# Reading a nanobody interface, mutant by mutant

The target is UPF0200 protein CW711_04520, from unclassified Candidatus Bathyarchaeota: MVIGVTGMPGAGKATASEIVQEMGFSVIVMGDEVRAEAERRGLAVTPENLGKVMLQVRREEGPGVLAKRCIPKILKSKSRGVLIDGLRSLHEVEEFRRHFQNFKVIAIHASPKTRFQRLKRRCRRDDPKDWETFIERDRRELSVGIGDVIATADYMVVNEGTKSSLRRELRSLIKKILEEHDAR

The starting binder is a 121-residue nanobody: QVQLQESGGGLVQAGGSLRLSCAASGRTSNIYAMGWYRQAPGKERELVATILDKTYKEYADSVRGRFTIARDNAKNTVYLQMNSLNPEDTAVYYCNALQTRGDRAGGDEYWGQGTQVTVSS

In silico complex, binder last:
Amino acid sequence: MVIGVTGMPGAGKATASEIVQEMGFSVIVMGDEVRAEAERRGLAVTPENLGKVMLQVRREEGPGVLAKRCIPKILKSKSRGVLIDGLRSLHEVEEFRRHFQNFKVIAIHASPKTRFQRLKRRCRRDDPKDWETFIERDRRELSVGIGDVIATADYMVVNEGTKSSLRRELRSLIKKILEEHDAR
Amino acid sequence: QVQLQESGGGLVQAGGSLRLSCAASGRTSNIYAMGWYRQAPGKERELVATILDKTYKEYADSVRGRFTIARDNAKNTVYLQMNSLNPEDTAVYYCNALQTRGDRAGGDEYWGQGTQVTVSS
């Protein structure tokens, strides 16, 4: 079973990862391929460099490149399922659907104001400190196609409430997806 | 079931070249990726190179620029051209193949029996 998750930065994708790991799934983070590429290029792993590499590798090797790099890792997984965290373009969705039957995409949405406030409170080293930096990151994500993935996802979960509320909704949805897959 | 058979290993002097081949047989449809791993004595098996359906290639940093992976889908065969060999490249080289099943997560992973490459100084 392979499930994809997408959402703008700060929307709550990590909660989906936590839930599926509790269910015995592996999580493959597409952003790890960007970090690995930055390291191969001799670049420090900073938000600015990751943003540049994210765009450059797609231009150089095609818009589906990160999905292609993830597929061998999916195929080597011995877990009962895999969650793909960080879908950003329909080219990536198409690549996964070519190889995995019934590939489902879950979009997690929260408003820009809510996402900014969550990232600001979290205050990690690579989180934006001001609105302008936050919007610049959003624009970069949109530029590679994440809006199309969110808009055409198989499922949408709105995360404007508590983490507990999101967790209950996601757990219910993921269980439903698993039951539909297992019933085939 | 897929069977993998390596060939082309051997003894070579530092600075020399070898070309490894690995042929896949059996139910070879839907082989998504083929590649090479190596294991030196006392070390864990490590990725050397992998090639996807035809265009994407990945190399370990230690071999980038010296090794070239290629795939002939008509023959279900993967090749590893190894140039500028040094003694640190001495290992058993294993062919690997990843096959999609289409109807489930994960896939089938196959390994060859390995071929010894020894680089003398």
């Amino acid at each position: 079973m392979v499930i994809g998750v997408t959402g703008m930065p700060g929307a709550g994708k990590a909660t989906a990862s936590e839930i599926v790991q509790e269910m015995g799934f592996s999580v493959i983070v597409m952003g790890d391929e960007v970090r690995a590429e930055a390291e191969r290029r001799g670049l420090a792993v900073t938000p600015e460099n990751l943003g540049k590499v994210m765009l450059q590798v797609r231009r150089e090797e095609g818009p589906g490149v990160l999905a292609k790099r993830c597929i061998p890792k999916i195929l080597k997984s011995k877990s009962r399922g895999v969650l793909i965290d960080g879908l950003r373009s329909l080219h990536e969705v198409e690549e996964f659907r070519r190889h995995f039957q019934n590939f489902k995409v879950i979009a997690i949405h929260a408003s820009p104001k809510t996402r900014f406030q969550r990232l600001k409170r979290r205050c990690r080293r690579d989180d934006p400190k001001d609105w302008e930096t936050f919007i610049e990151r959003d624009r970069r994500e949109l530029s590679v196609g994440i809006g199309d993935v969110i808009a055409t996802a198989d499922y949408m979960v709105v995360n404007e409430g508590t983490k507990s509320s999101l967790r209950r909704e996601l757990r219910s949805l993921i269980k439903k997806i698993l039951e539909e897959h297992d019933a085939r | 079931q897929v069977q993998l058979q390596e060939s082309g290993g051997g003894l070579v002097q530092a600075g020399g070249s070898l070309r490894l081949s690995c042929a896949a047989s059996g139910r070879t449809s839907n082989i998504y990726a083929m590649g090479w791993y190596r294991q030196a004595p006392g070390k864990e098996r490590e990725l050397v190179a992998t090639i996807l359906d035809k265009t994407y290639k990945e190399y370990a940093d230690s071999v980038r620029g010296r090794f070239t992976i290629a795939r002939d889908n008509a023959k279900n065969t993967v090749y590893l051209q190894m140039n500028s060999l040094n003694p640190e490249d001495t290992a058993v080289y294993y062919c690997n193949a990843l096959q999609t099943r289409g109807d489930r997560a994960g896939g089938d992973e196959y390994w060859g029996q390995g071929t010894q490459v020894t680089v003398s100084s």

The site is largely helical. The target's Ile71, Pro72 and Leu75 form a hydrophobic patch, bordered by its Lys68, Arg69, Lys76, Glu95 and His99, with Met1 and Val2 on a nearby strand. Numbering runs sequentially along each chain, without an antibody scheme.

All structures and binding effects here are computed rather than measured. Each mutant is compared with the template, the best design so far.

## 1. Position 52

Q: What would you anticipate from threonine in place of the binder's Leu52?

A: A predicted decline. Leu52, in CDR2, rests against the target's Lys68 and Pro72, while the mutant has no reliable pose. Threonine may be too short and polar to cover that surface.

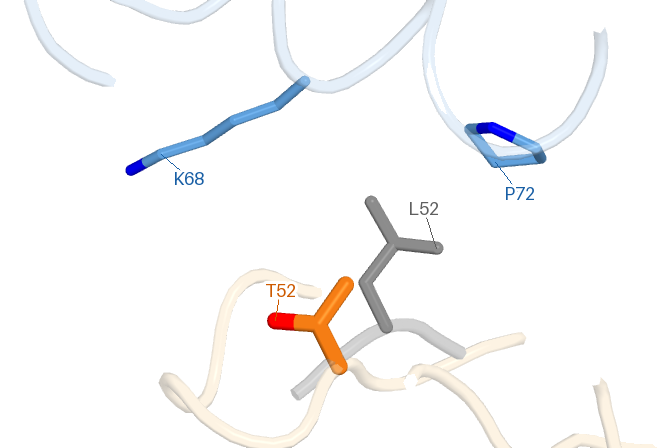
Threonine (orange) in place of Leu52 (gray), with target Lys68 and Pro72 (blue). The close-ups each come from a single predicted structure, whose polar contacts are dashed; some don't hold up in repeat predictions, and the text doesn't count them.

## 2. Position 104

Q: Is glutamate in place of the binder's Arg104 positive, negative or null for predicted affinity?

A: Negative, most likely. This CDR3 arginine only grazes the target's Met1 and Phe100, so its contacts don't explain why the mutant cannot be confidently placed.

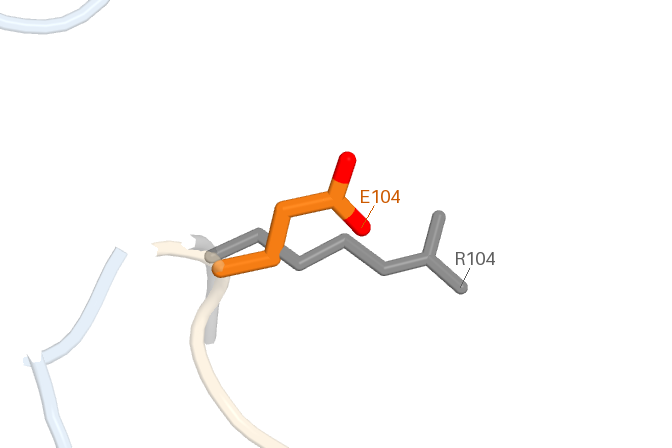
Glutamate in place of Arg104, overlaid on the template's pose, with no target residue close enough to draw.

## 3. Position 52

Q: If tyrosine in place of Leu52 were the only difference from the template, would binding remain the same?

A: Yes, it is predicted to stay about the same. Tyrosine keeps the contact with target Pro72 but loses Lys68, while binder Ala105 picks up target Val82. The ring plausibly supplies nonpolar surface that threonine lacks. The template keeps its leucine.

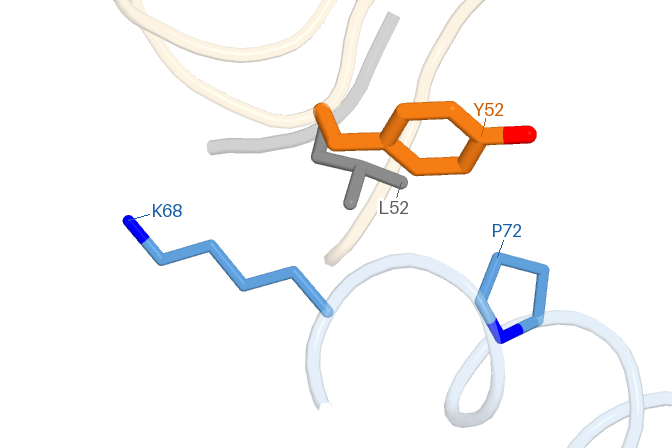
Tyrosine in place of Leu52, with target Lys68 and Pro72.

## 4. Positions 103, 105, 106 and 109

Q: Does the binder recognize the target better with isoleucine in place of Asp103, threonine in place of Ala105, valine in place of Gly106 and aspartate in place of Glu109?

A: No, predicted recognition worsens. In the template, Asp103 meets target Gln101 and Ala105 meets target Gly81, while the other two barely engage. No convincing pose emerges, and no single CDR3 mutation can be blamed.

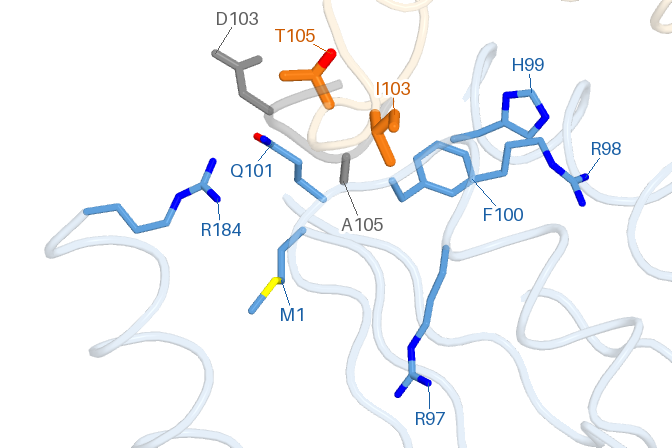
Threonine in place of Ala105 and isoleucine in place of Asp103, overlaid on the template's pose near target Met1, Phe100 and Gln101.

## 5. Positions 32 and 56

Q: Would skipping the mutant with aspartate in place of Tyr32 and arginine in place of Tyr56 mean missing a better binder?

A: No, predicted binding declines. Tyr32, in CDR1, lies against the target's Ile71, Pro72, Leu75 and His99, and Tyr56, in CDR2, against target Arg69. The mutant's pose is uncertain. A carboxylate on the hydrophobic patch or a positive charge beside Arg69 could be responsible.

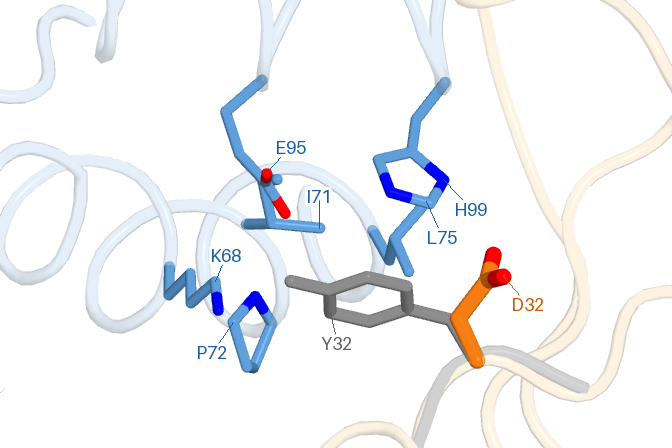
Aspartate in place of Tyr32, overlaid on the template's pose near target Ile71, Pro72, Leu75 and His99.

## 6. Positions 56 and 107

Q: Would a mutant with arginine in place of Tyr56 and leucine in place of Gly107 bind better or worse than the template?

A: Worse, by prediction. Binder Gly107 makes a backbone-to-backbone hydrogen bond with target Leu75, a close approach that a side chain might obstruct. With no dependable pose, and arginine again at 56, the cause stays open.

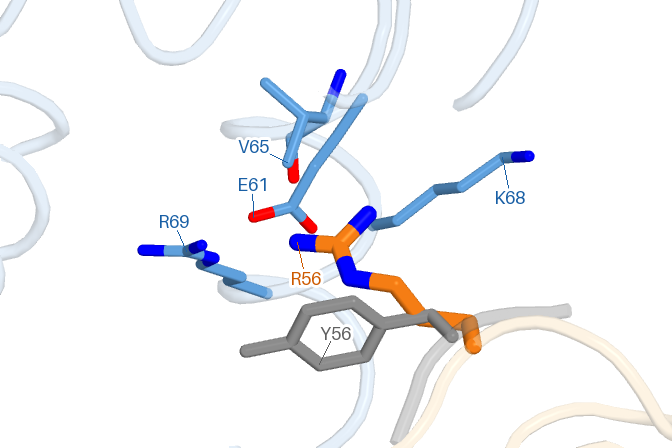
Arginine in place of Tyr56, overlaid on the template's pose near target Glu61, Val65, Lys68 and Arg69.

## 7. Positions 52, 100, 102 and 105

Q: What would you anticipate from a binder with isoleucine in place of Leu52, isoleucine in place of Thr100, asparagine in place of Gly102 and valine in place of Ala105?

A: A predicted improvement, and this becomes the template. Ile100 keeps target Leu75 and adds His99, while Val105 extends from target Gly81 to Met1 and Val82. Ile52 holds target Pro72, leaving target Lys68 to binder Asp53. Asn102 makes no lasting contact where glycine brushed target residues 99 to 101. Added hydrophobic packing in CDR3 is a plausible reason, though no mutation is isolated.

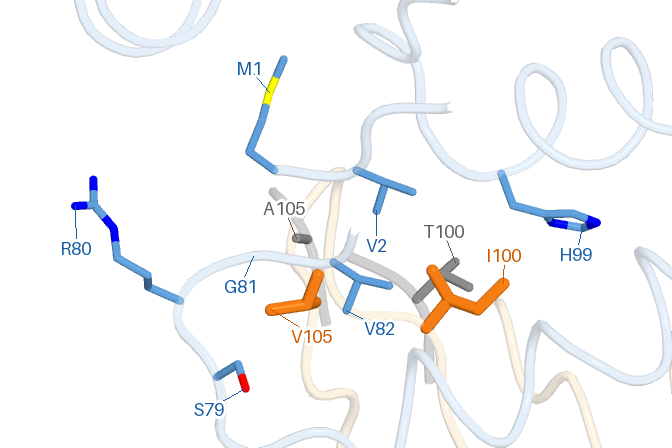
Valine in place of Ala105 and isoleucine in place of Thr100, with target Met1, Gly81, Val82 and His99.

## 8. Position 106

Q: How does phenylalanine in place of the binder's Gly106 rate for predicted affinity: positive, negative or null?

A: Strongly negative, most likely. In this template, the backbones of Gly106 and target Ile74 share a hydrogen bond. The mutant finds no clear pose, perhaps because a rigid, nonpolar ring fits poorly at this polar helix end.

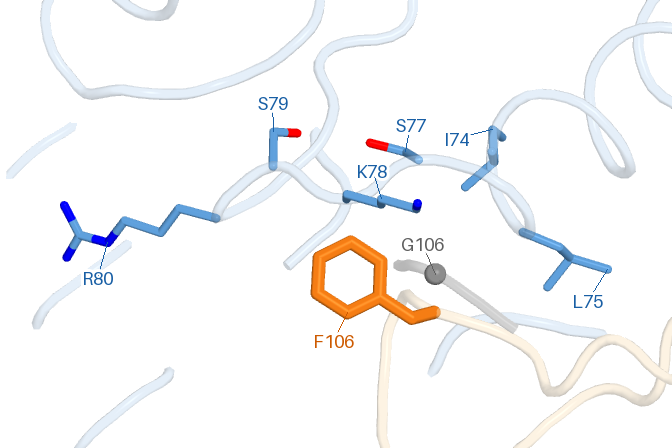
Phenylalanine in place of Gly106, with target Ile74, Leu75, Ser77 and Lys78.

## 9. Positions 52, 98, 106 and 107

Q: Would binding remain the same if the template had phenylalanine in place of Ile52, aspartate in place of Leu98, asparagine in place of Gly106 and serine in place of Gly107?

A: No, it is predicted to decrease sharply. Ile52 and Leu98 both cover target Pro72, Leu98 also meets target Lys76, and both glycines bond to the target's backbone. Disturbing any of these could explain why the mutant lacks a reliable pose.

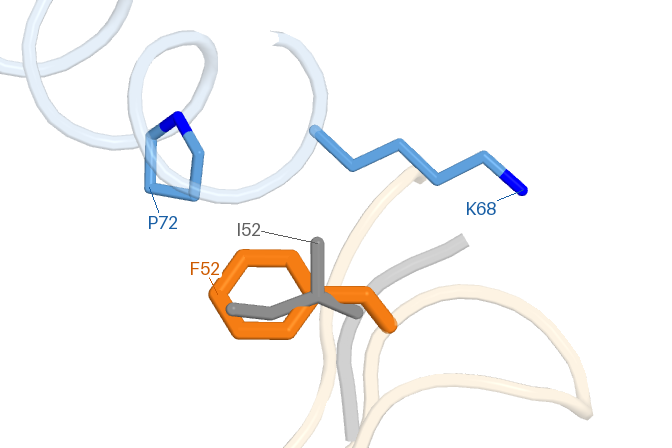
Phenylalanine in place of Ile52, overlaid on the template's pose near target Lys68 and Pro72.

## 10. Positions 53 and 56

Q: Do glutamine in place of Asp53 and valine in place of Tyr56 improve the binder's recognition of the target?

A: Yes, predicted recognition improves, and both join the template. Asp53 forms a salt bridge with target Lys68 but sits near the negative target Glu95. Neutral Gln53 hydrogen-bonds to that lysine, presumably without the repulsion. Val56 trades tyrosine's contacts with target Glu61 and Arg69, including a hydrogen bond to the latter, for packing against Val65 and Lys68.

Binder Ile52 also gains target Lys68 and Arg69, although binder Glu58 now lies near the like-charged target Glu33. Either mutation, or both, could drive the gain.

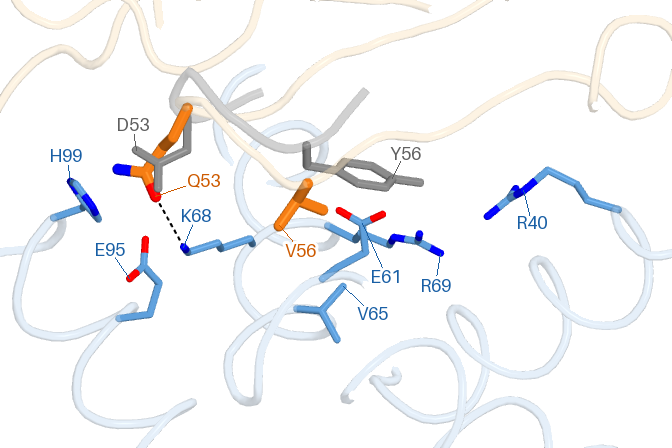
Valine in place of Tyr56 and glutamine in place of Asp53, with target Val65, Lys68, Arg69 and Glu95.

## 11. Positions 52 and 56

Q: Would leaving out the mutant with arginine in place of Ile52 and threonine in place of Val56 cost us a better binder?

A: No, predicted binding declines steeply. Together, Ile52 and Val56 cover the target's Val65, Lys68, Arg69 and Pro72. The mutant cannot be placed with confidence. Arginine probably meets repulsion here, and threonine swaps a packing methyl group for a hydroxyl.

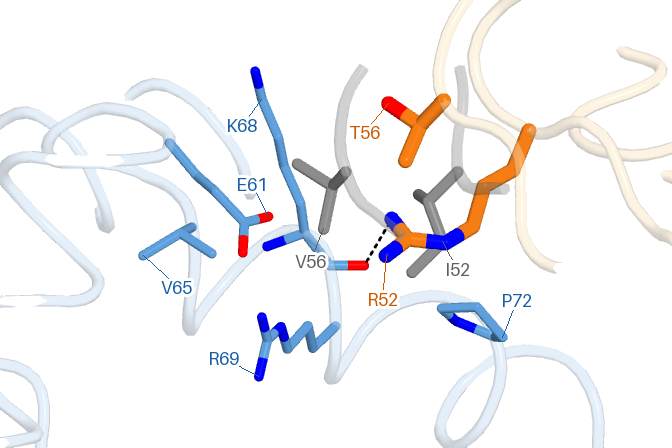
Arginine in place of Ile52 and threonine in place of Val56, with target Val65, Lys68, Arg69 and Pro72.

## 12. Positions 106 and 107

Q: Would a mutant with leucine in place of Gly106 and tryptophan in place of Gly107 bind better or worse?

A: Far worse than the template, by prediction. Gly106 now only skims the target, while Gly107 retains its backbone bond to target Leu75. No trustworthy pose results, and the added bulk may keep the two backbones apart.

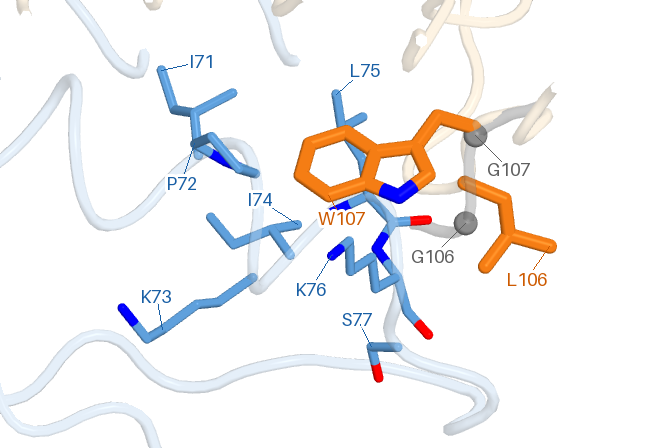
Tryptophan in place of Gly107 and leucine in place of Gly106, overlaid on the template's pose near target Ile74, Leu75 and Lys76.

## 13. Positions 32 and 56

Q: What would you expect from phenylalanine in place of both Tyr32 and Val56 in the binder?

A: A large predicted decline. Phe32 keeps the target's Ile71, Pro72 and His99 and adds Lys68, but loses tyrosine's hydrogen bond to target Glu95. Phe56 meets target Arg40 and Arg69 instead of Val65 and Lys68, and binder Ile52 loses target Lys68 and Arg69. Both the missing hydroxyl and the rearranged CDR2 packing may contribute.

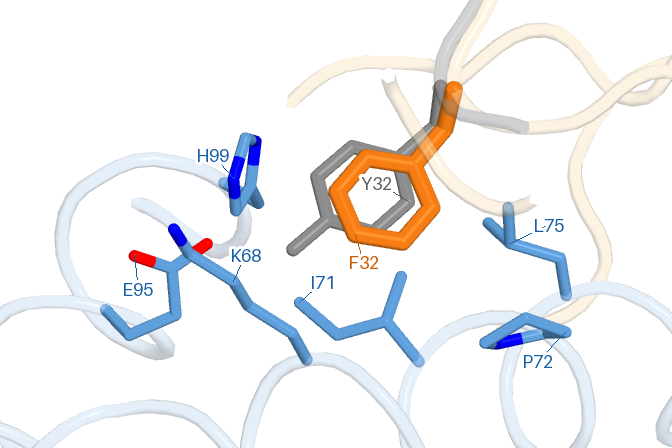
Phenylalanine in place of Tyr32, with target Ile71, Pro72, Glu95 and His99.

## 14. Positions 32, 33, 55 and 98

Q: Is the predicted effect on affinity positive, negative or null for a binder with tryptophan in place of Tyr32, valine in place of Ala33, isoleucine in place of Thr55 and isoleucine in place of Leu98?

A: Strongly negative, most likely. Tyr32 and Leu98 both press on target Pro72, Ala33 grazes it, and Thr55 hardly reaches the target. The mutant's pose is unresolved, but crowding around the proline is a reasonable guess.

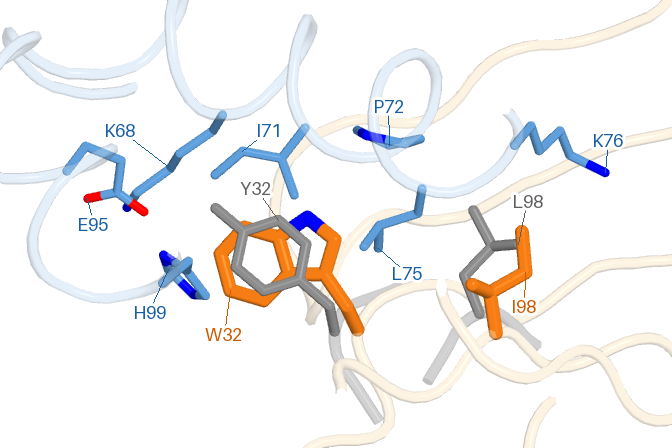
Tryptophan in place of Tyr32 and isoleucine in place of Leu98, with target Pro72, Lys76, Glu95 and His99.

## 15. Positions 32, 55, 58 and 107

Q: Would binding hold steady if the template had phenylalanine in place of Tyr32, serine in place of both Thr55 and Glu58, and glutamate in place of Gly107?

A: No, it is expected to fall greatly. The mutations remove the groups that link Tyr32 to target Glu95 and salt-bridge Glu58 to target Arg69. They also add a side chain where Gly107 meets target Leu75. No firm pose emerges, and the effects cannot be separated.

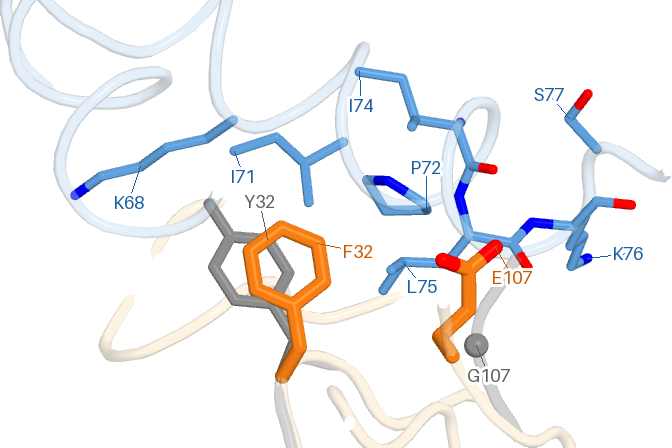
Phenylalanine in place of Tyr32 and glutamate in place of Gly107, overlaid on the template's pose near target Pro72, Leu75 and Lys76.

## 16. Position 106

Q: Does arginine in place of the binder's Gly106 improve recognition of the target?

A: Yes, predicted recognition improves, and the template takes the mutation. Like glycine, arginine only brushes target Leu75 and Ser77, exchanging Ile74 for Lys78. Binder Val105 gains target Val2 and loses Gly81. These small shifts don't clearly explain the result. Phenylalanine's decline here, on an earlier template, may reflect shape or polarity more than size.

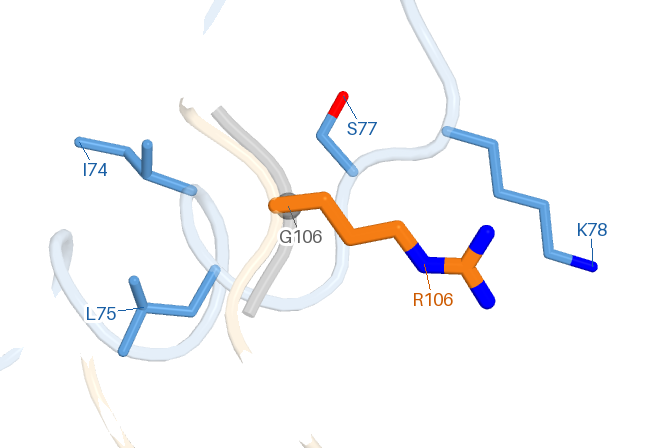
Arginine in place of Gly106, with target Ile74, Leu75, Ser77 and Lys78.

## 17. Positions 32, 53, 56 and 58

Q: Would we miss a better binder by omitting the mutant with phenylalanine in place of Tyr32, isoleucine in place of Val56, and arginine in place of both Gln53 and Glu58?

A: No, predicted binding declines sharply. Arg53 gains a salt bridge to target Glu95 and a hydrogen bond to His99, but lies near the target's Lys68 and Arg98. Arg58 pairs with target Glu33 but faces target Arg40 and Arg69, the glutamate's former partner. Phe32 loses the bond to target Glu95, and positions 52 and 56 both lose target Arg69. Repulsion and lost contacts plausibly outweigh the new pairings.

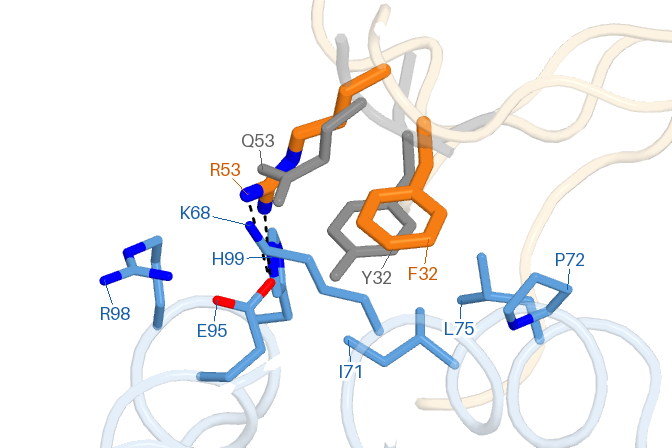
Phenylalanine in place of Tyr32 and arginine in place of Gln53, with target Lys68, Glu95, Arg98 and His99.

## What this target wants

The best design is mutant 16, predicted to bind far better than the start, with a moderately confident interface. Its accumulated mutations are Ile52, Gln53, Val56, Ile100, Asn102, Val105 and Arg106.

Its sequence is: QVQLQESGGGLVQAGGSLRLSCAASGRTSNIYAMGWYRQAPGKERELVATIIQKTVKEYADSVRGRFTIARDNAKNTVYLQMNSLNPEDTAVYYCNALQIRNDRVRGDEYWGQGTQVTVSS

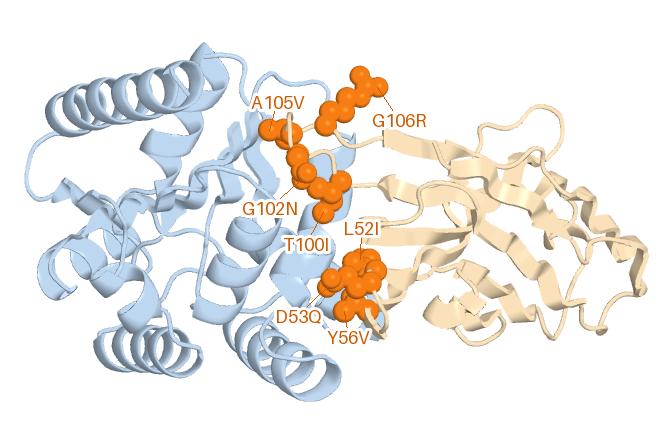
The final complex, with the target pale blue, the binder pale orange and side chains that differ from the start as orange spheres.

The predictions favor hydrophobic cover for the target's Ile71, Pro72 and Leu75, supplied by the binder's Tyr32, Ile52, Leu98 and Ile100. Compact valines at binder positions 56 and 105 extend that cover toward target Val65 and Met1, although each arrives alongside other mutations.

Around this core, they favor matched polar partners: Tyr32 for target Glu95, neutral Gln53 for target Lys68, Glu58 for target Arg69, and Tyr37 and Glu109 for target Lys76. In CDR3, they favor arginines at 104 and 106, for unclear reasons, and glycine at 107, bonded to the target's backbone.

Judging by single mutations, they argue against threonine at binder position 52, glutamate at 104 and phenylalanine at 106. Combined mutations also suggest avoiding any replacement of the binder's Tyr32, Leu98 or Gly107, and keeping new arginines away from the target's Lys68 and Arg69.